The target is a bacterial TNase-like domain-containing protein.

Target sequence: MIVEQVRVNYTPDGDTLKVWRTTGNGVEEARIRLAFIDAPELSNPDCYAYAVSARAYLRRLLALNETVEARIHGVDAYGRLIAEVISLRSYAHCGLRLVEGGYAALWQCPQSRGEYYAAQDIAQRKRRGIWKTDGPWQAPWRYR

Starting nanobody sequence: EVQLVESGGGLVQAGGSLRLSCVASGITLEDRLLAWYRQPPGNERDWVATIYDDRTYYADSVKGRFTVSRDNAKNTLYLQMNSLEPEDTATYYCWDFWYNIWGQGTLVTVSS

In silico complex, binder last:
């Protein structure tokens, strides 16, 4: 796991960021896919309202041009950094906030990360967001 | 300024018990999602237990032995640790979900 500071450029959906990353080659754009979670897809008409809500919530957690801490676990097949993101302004843990709020479900989350499972159980018990009504938005990976 | 301060750690023999405390200032702990983590020597920080509302959650390794609780009047989070094992040796941290804030930790050493 590598820890870097990056600057938020754009948040296109509820589990992706575009960021400016400083490397040995200067500043370059990178995409972050939030680790361990999966938000509903904007491209799926059945999930659109939930996808918009997830994006809006992430945009409330992160200001444009904000410096954030990225805890990078790897790179996926699309070249995205698989990372957890912490606001250095508010200290909000974006992935955990999204799950606890019912904006995203867990996806490929290690069993050792019990705080994610507790956050999802809380969201389910409080019937938050995607847990209010049964549907494909609760398991986005199954419908793409 | 929000601060979390752990205490109650120490040396204990296997099979023994300890109660850890985490006192908060700058926030009230009532209705907050709070957790205990531990970092064994030379290892990464592991989740131990979470409390939110009237619900508690535990790592499999501590279920039945550890109990997390909260005293809202004292603004304090507790971890009751019973039937301690050498594998429970670690620095224990309390954590607030909303602010993502950690205490400084309290060391627990369990000797055989």
């Amino acid at each position: 796991m590598i820890v870097e500071q990056v600057r938020v450029n754009y948040t296109p959906d509820g589990d992706t960021l575009k960021v400016w990353r400083t490397t040995g080659n200067g500043v370059e754009e990178a995409r972050i896919r939030l680790a361990f979670i999966d938000a509903p897809e904007l491209s799926n008409p059945d999930c659109y309202a939930y996808a918009v809500s997830a994006r809006a919530y992430l945009r409330r957690l992160l200001a444009l041009n904000e410096t954030v801490e990225a805890r990078i676990h790897g790179v996926d097949a699309y070249g995205r950094l698989i990372a957890e993101v912490i606001s250095l302004r508010s200290y909000a843990h974006c992935g955990l906030r999204l799950v606890e709020g019912g904006y995203a479900a867990l996806w490929q989350c290690p069993q050792s990360r019990g705080e994610y499972y507790a956050a999802q159980d809380i969201a389910q018990r409080k019937r938050r967001g995607i847990w209010k009504t049964d549907g494909p938005w609760q398991a986005p990976w199954r419908y793409r | 300024e929000v601060q979390l301060v752990e205490s109650g750690g120490g040396l204990v023999q296997a099979g023994g018990s300890l109660r850890l405390s985490c006192v908060a200032s700058g926030i009230t702990l009532e209705d907050r999602l709070l957790a205990w983590y531990r970092q064994p020597p030379g290892n990464e920080r592991d989740w131990v237990a979470t409390i939110y509302d009237d619900r508690t959650y535990y790592a499999d390794s501590v279920k039945g032995r550890f109990t997390v609780s909260r005293d809202n009047a004292k603004n304090t989070l507790y971890l009751q640790m019973n039937s301690l094992e050498p594998e429970d040796t670690a620095t224990y941290y309390c954590w607030d979900f909303w602010y993502n804030i950690w205490g400084q930790g309290t060391l627990v050493t369990v000797s055989s």

Every structure and binding outcome here is a computed prediction, not a measurement.

We begin with T to P at position 50, in CDR2, numbering sequentially along each chain. The modelled interface deteriorates sharply. The binder's T50 rests against target A118, whereas the proline variant cannot be placed reliably on the target. Proline may distort the backbone here. The starting design remains our reference, the best design so far.

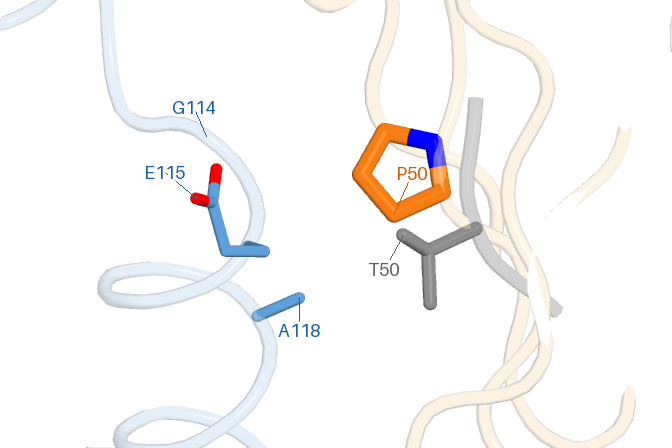
T to P at position 50 near target G114, E115 and A118, with the old side chain gray, the new one orange and target residues blue. Dashes in these pictures mark polar contacts in a single prediction; the text goes by what most predictions agree on, which may be fewer bonds.

Next comes R to G at position 55, also in CDR2, and the modelled interface deteriorates. The binder's R55 lies against target R125 despite their like charges. Glycine removes that repulsion, but also the side chain that makes contact, and the binding arrangement becomes uncertain. Lost packing or a looser backbone could be responsible.

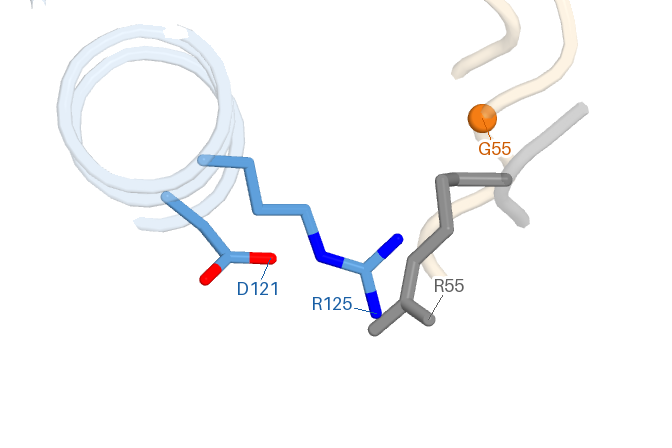
R to G at position 55, beside target D121 and R125.

Now take two substitutions together: R to E at position 55 and F to R at position 97, in CDR3. The modelled interface deteriorates badly. Glutamate could in principle attract target R125, while arginine replaces a ring that sits against target L96, R97 and E100. No dependable complex emerges, and we cannot separate the two effects.

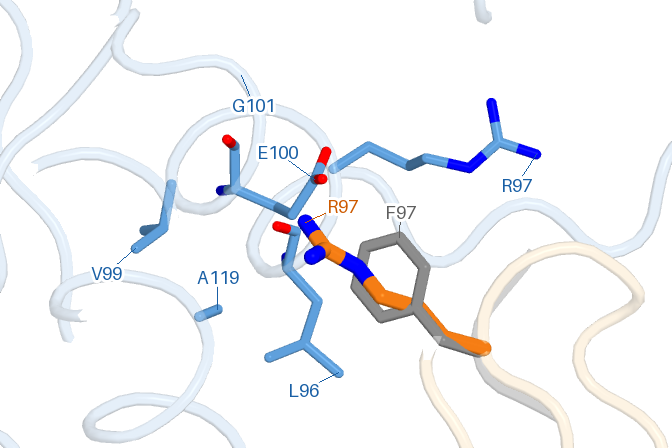
F to R at position 97, with the variant overlaid on the reference pose, among target L96, R97, V99, E100, G101 and A119.

With D to M at position 53, in CDR2, and F to Y at position 97, the modelled interface deteriorates. Methionine cannot keep the aspartate's salt bridge to target K126, and tyrosine adds a polar group to the ring beside target L96. Either could matter, but the variant's placement is too uncertain to tell.

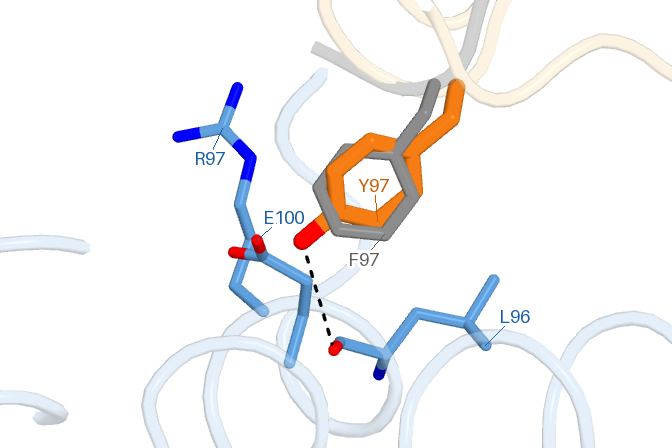
F to Y at position 97, beside target L96, R97 and E100.

Another variant combines L to V at position 33, in CDR1, with W to K at position 98, in CDR3. The deterioration in the modelled interface is large. In the reference, L33 touches target I122, while W98 lies against target R97 and forms a backbone hydrogen bond to it. Valine may be too short, and lysine may repel the arginine, though we have no trustworthy complex to check.

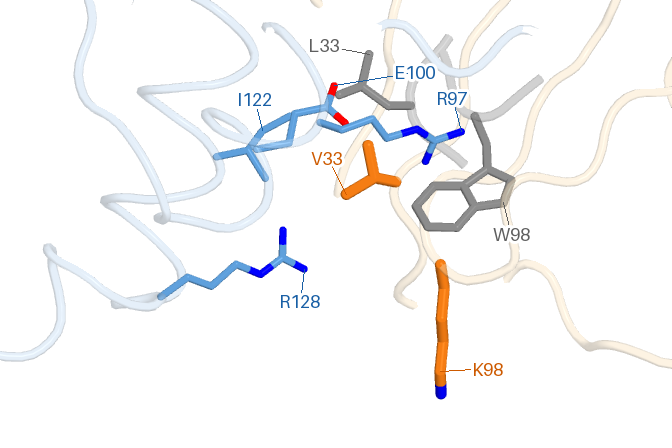
L to V at position 33 and W to K at position 98, with target R97, E100, I122 and R128.

Pairing T to Y at position 50 with Y to T at position 57, both in CDR2, makes the modelled interface deteriorate steeply. The binder's Y57 covers target A118, D121 and I122 and hydrogen bonds to D121. Threonine probably cannot span that patch, and a ring at position 50 may crowd target A118. The new contacts cannot be predicted reliably, and the starting design is still the reference.

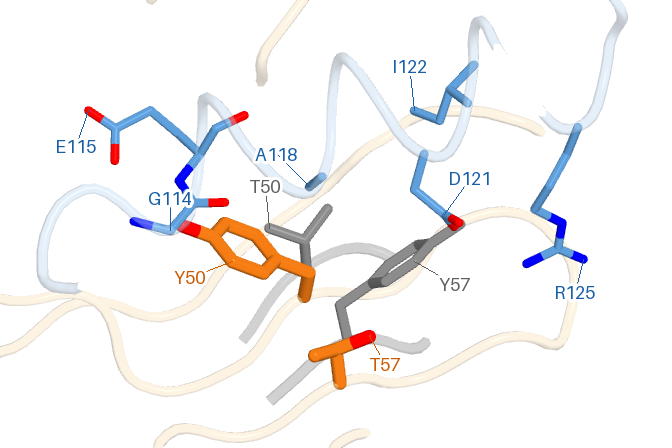
T to Y at position 50 and Y to T at position 57, with target residues including A118, D121 and I122.

Now consider D to E at position 53 with R to Y at position 55. The modelled interface improves. Glutamate keeps the salt bridge to target K126, and tyrosine lies against target R125 as arginine does, but without the positive charge. Keeping contact while relieving repulsion is a plausible explanation, although neither substitution is tested alone. Both go forward in the new reference.

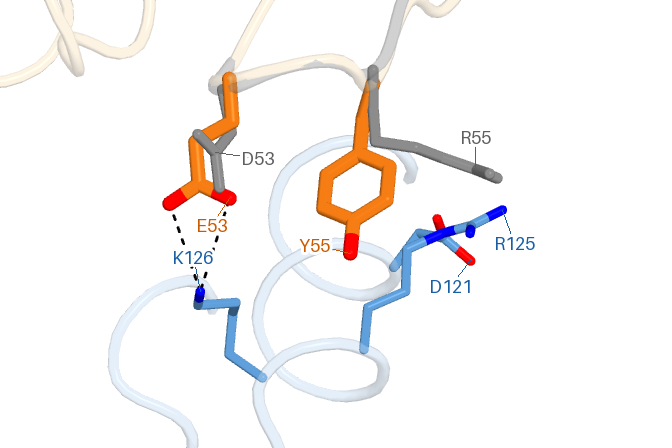
D to E at position 53 and R to Y at position 55, facing target D121, R125 and K126.

On this background comes F to Y at position 97, by itself. The modelled interface deteriorates severely. Tyrosine still touches target L96 and R97 and gains hydrogen bonds to their backbone, but it loses phenylalanine's contact with target E100. The hydroxyl may push the ring out of position, at a cost the new bonds do not repay.

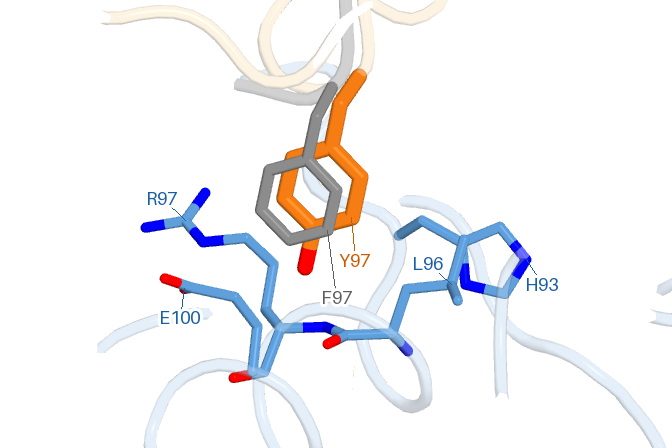
F to Y at position 97, surrounded by target H93, L96, R97 and E100.

The next substitution is L to I at position 33, and the modelled interface improves greatly. Leucine touches only target I122, while isoleucine also reaches target E100. The two side chains are the same size, but isoleucine branches closer to the backbone, a shape that seems to fit better between these helical residues. This variant becomes the reference.

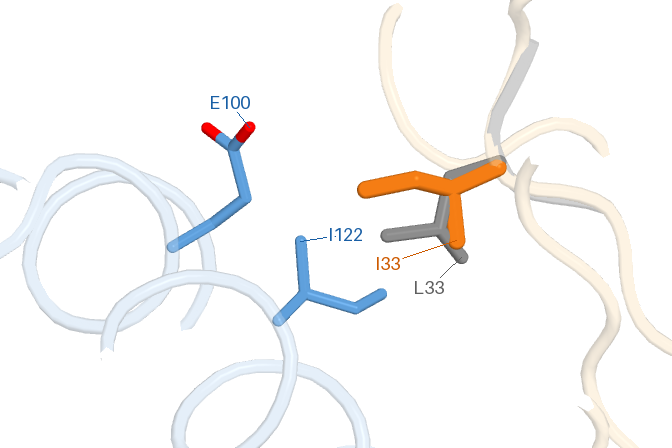
L to I at position 33, next to target E100 and I122.

What about Y to F at position 57? The modelled interface deteriorates sharply. The ring still covers target A118, D121 and I122, but the hydrogen bond to D121 is gone. Since only the hydroxyl is removed, that bond to the acidic side chain looks important.

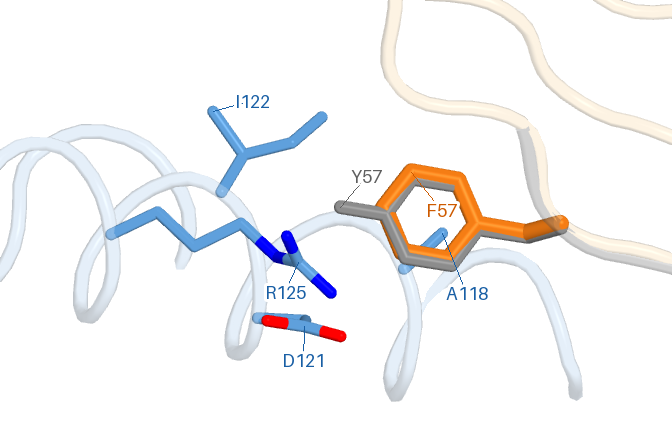
Y to F at position 57, against target A118, D121, I122 and R125.

We then pair I to L at position 33 with Y to Q at position 55, and see a large deterioration in the modelled interface. Leucine keeps target I122 but gives up E100. Glutamine stays against target R125 and adds a hydrogen bond to it. The earlier comparison at position 33 makes leucine the likely culprit, though losing the ring at 55 may contribute.

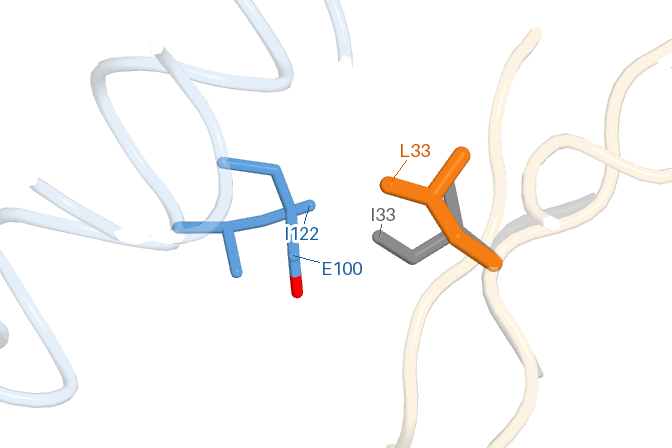
I to L at position 33, next to target E100 and I122.

With E to Q at position 53, the modelled interface is essentially unchanged. The salt bridge to target K126 becomes a hydrogen bond, which suggests that a neutral polar partner serves this lysine about as well as a charged one. The reference keeps its glutamate.

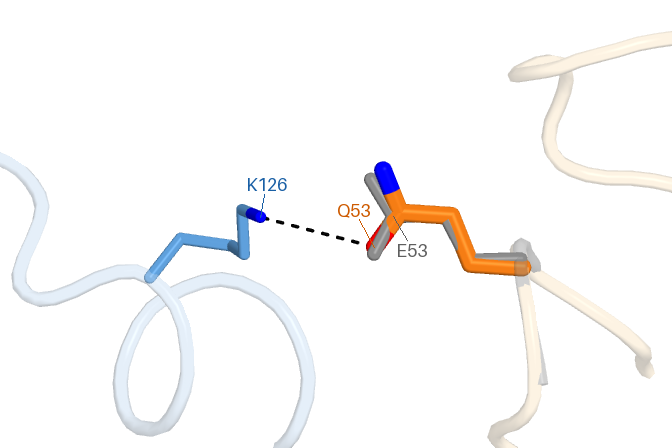
E to Q at position 53, facing target K126.

Substituting I to K at position 33 makes the modelled interface deteriorate badly. Isoleucine fits against target E100 and I122, and one might expect lysine to pair with the glutamate. Yet no reliable complex is predicted, perhaps because a long, charged side chain cannot reproduce that compact hydrophobic fit.

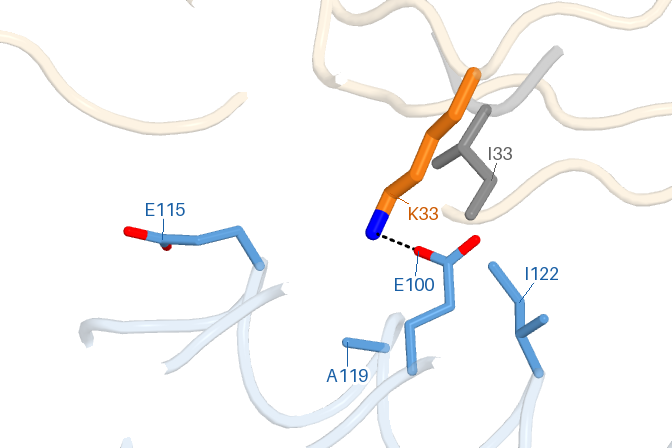
I to K at position 33, among target E100, E115, A119 and I122.

For Y to V at position 57, the modelled interface deteriorates steeply. Where tyrosine spans target A118, D121 and I122, valine only grazes D121. It apparently lacks the reach for this patch, and it has no hydroxyl to supply the hydrogen bond.

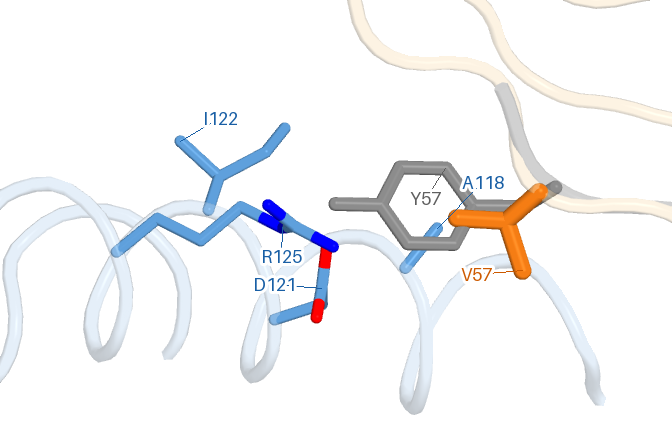
Y to V at position 57, with target A118, D121, I122 and R125.

Now take F to L at position 97. The modelled interface improves. Leucine touches the same target residues as phenylalanine, L96, R97 and E100, so the contacts alone do not explain the gain. A smaller hydrophobic side chain may settle in more easily, which would also fit the poor result with tyrosine. Leucine is carried forward.

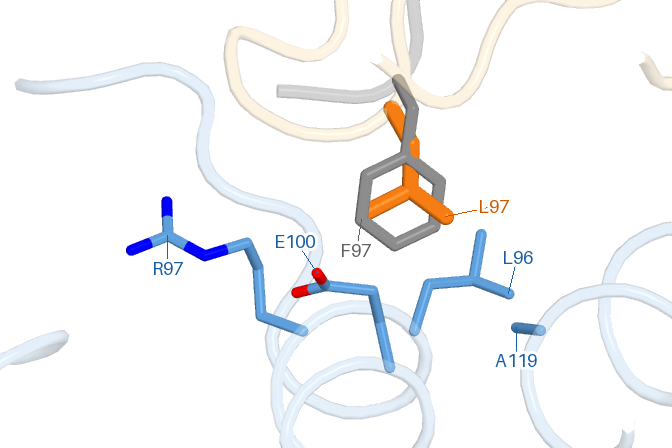
F to L at position 97, among target L96, R97, E100 and A119.

That variant is the best overall, with a confidently predicted interface that is greatly improved over the start. It carries L to I at position 33, D to E at position 53, R to Y at position 55 and F to L at position 97.

Final nanobody sequence: EVQLVESGGGLVQAGGSLRLSCVASGITLEDRILAWYRQPPGNERDWVATIYEDYTYYADSVKGRFTVSRDNAKNTLYLQMNSLEPEDTATYYCWDLWYNIWGQGTLVTVSS

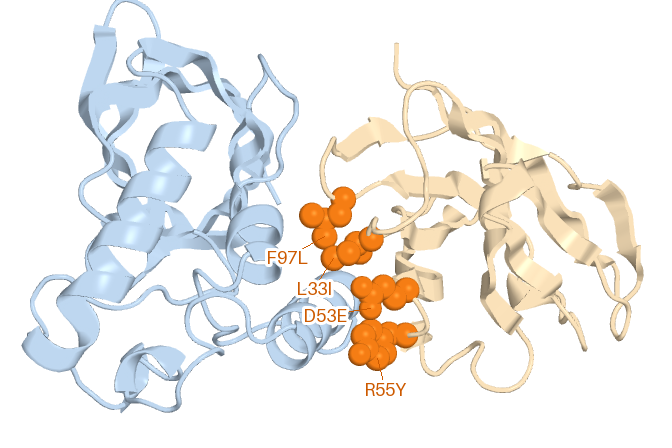
The whole final complex, with the target pale blue, the binder pale orange and the side chains that differ from the start as orange spheres.

So what does this target want from a binder? The predictions favor closely fitted aliphatic side chains at two binder positions: isoleucine at 33, against target E100 and I122, and leucine at 97, against target L96, R97 and E100. In CDR2, they favor tyrosine at 57 with its hydroxyl bonded to target D121, an acidic or amide partner at 53 for target K126, and probably an uncharged ring at 55 against target R125.

Unchanged residues complete the modelled interface. The binder's Y37 and W47 meet target E115, its T50 meets A118, and its Y52 meets I122, K126 and R128. In CDR3, W95, W98 and N100 engage target L96, R97 and Y91 respectively.

The predictions argue against proline at 50, glycine at 55, lysine at 33, tyrosine at 97, and phenylalanine or valine at 57. Above all, they favor choosing polarity site by site, since the hydroxyl that helps at position 57 is a liability at position 97.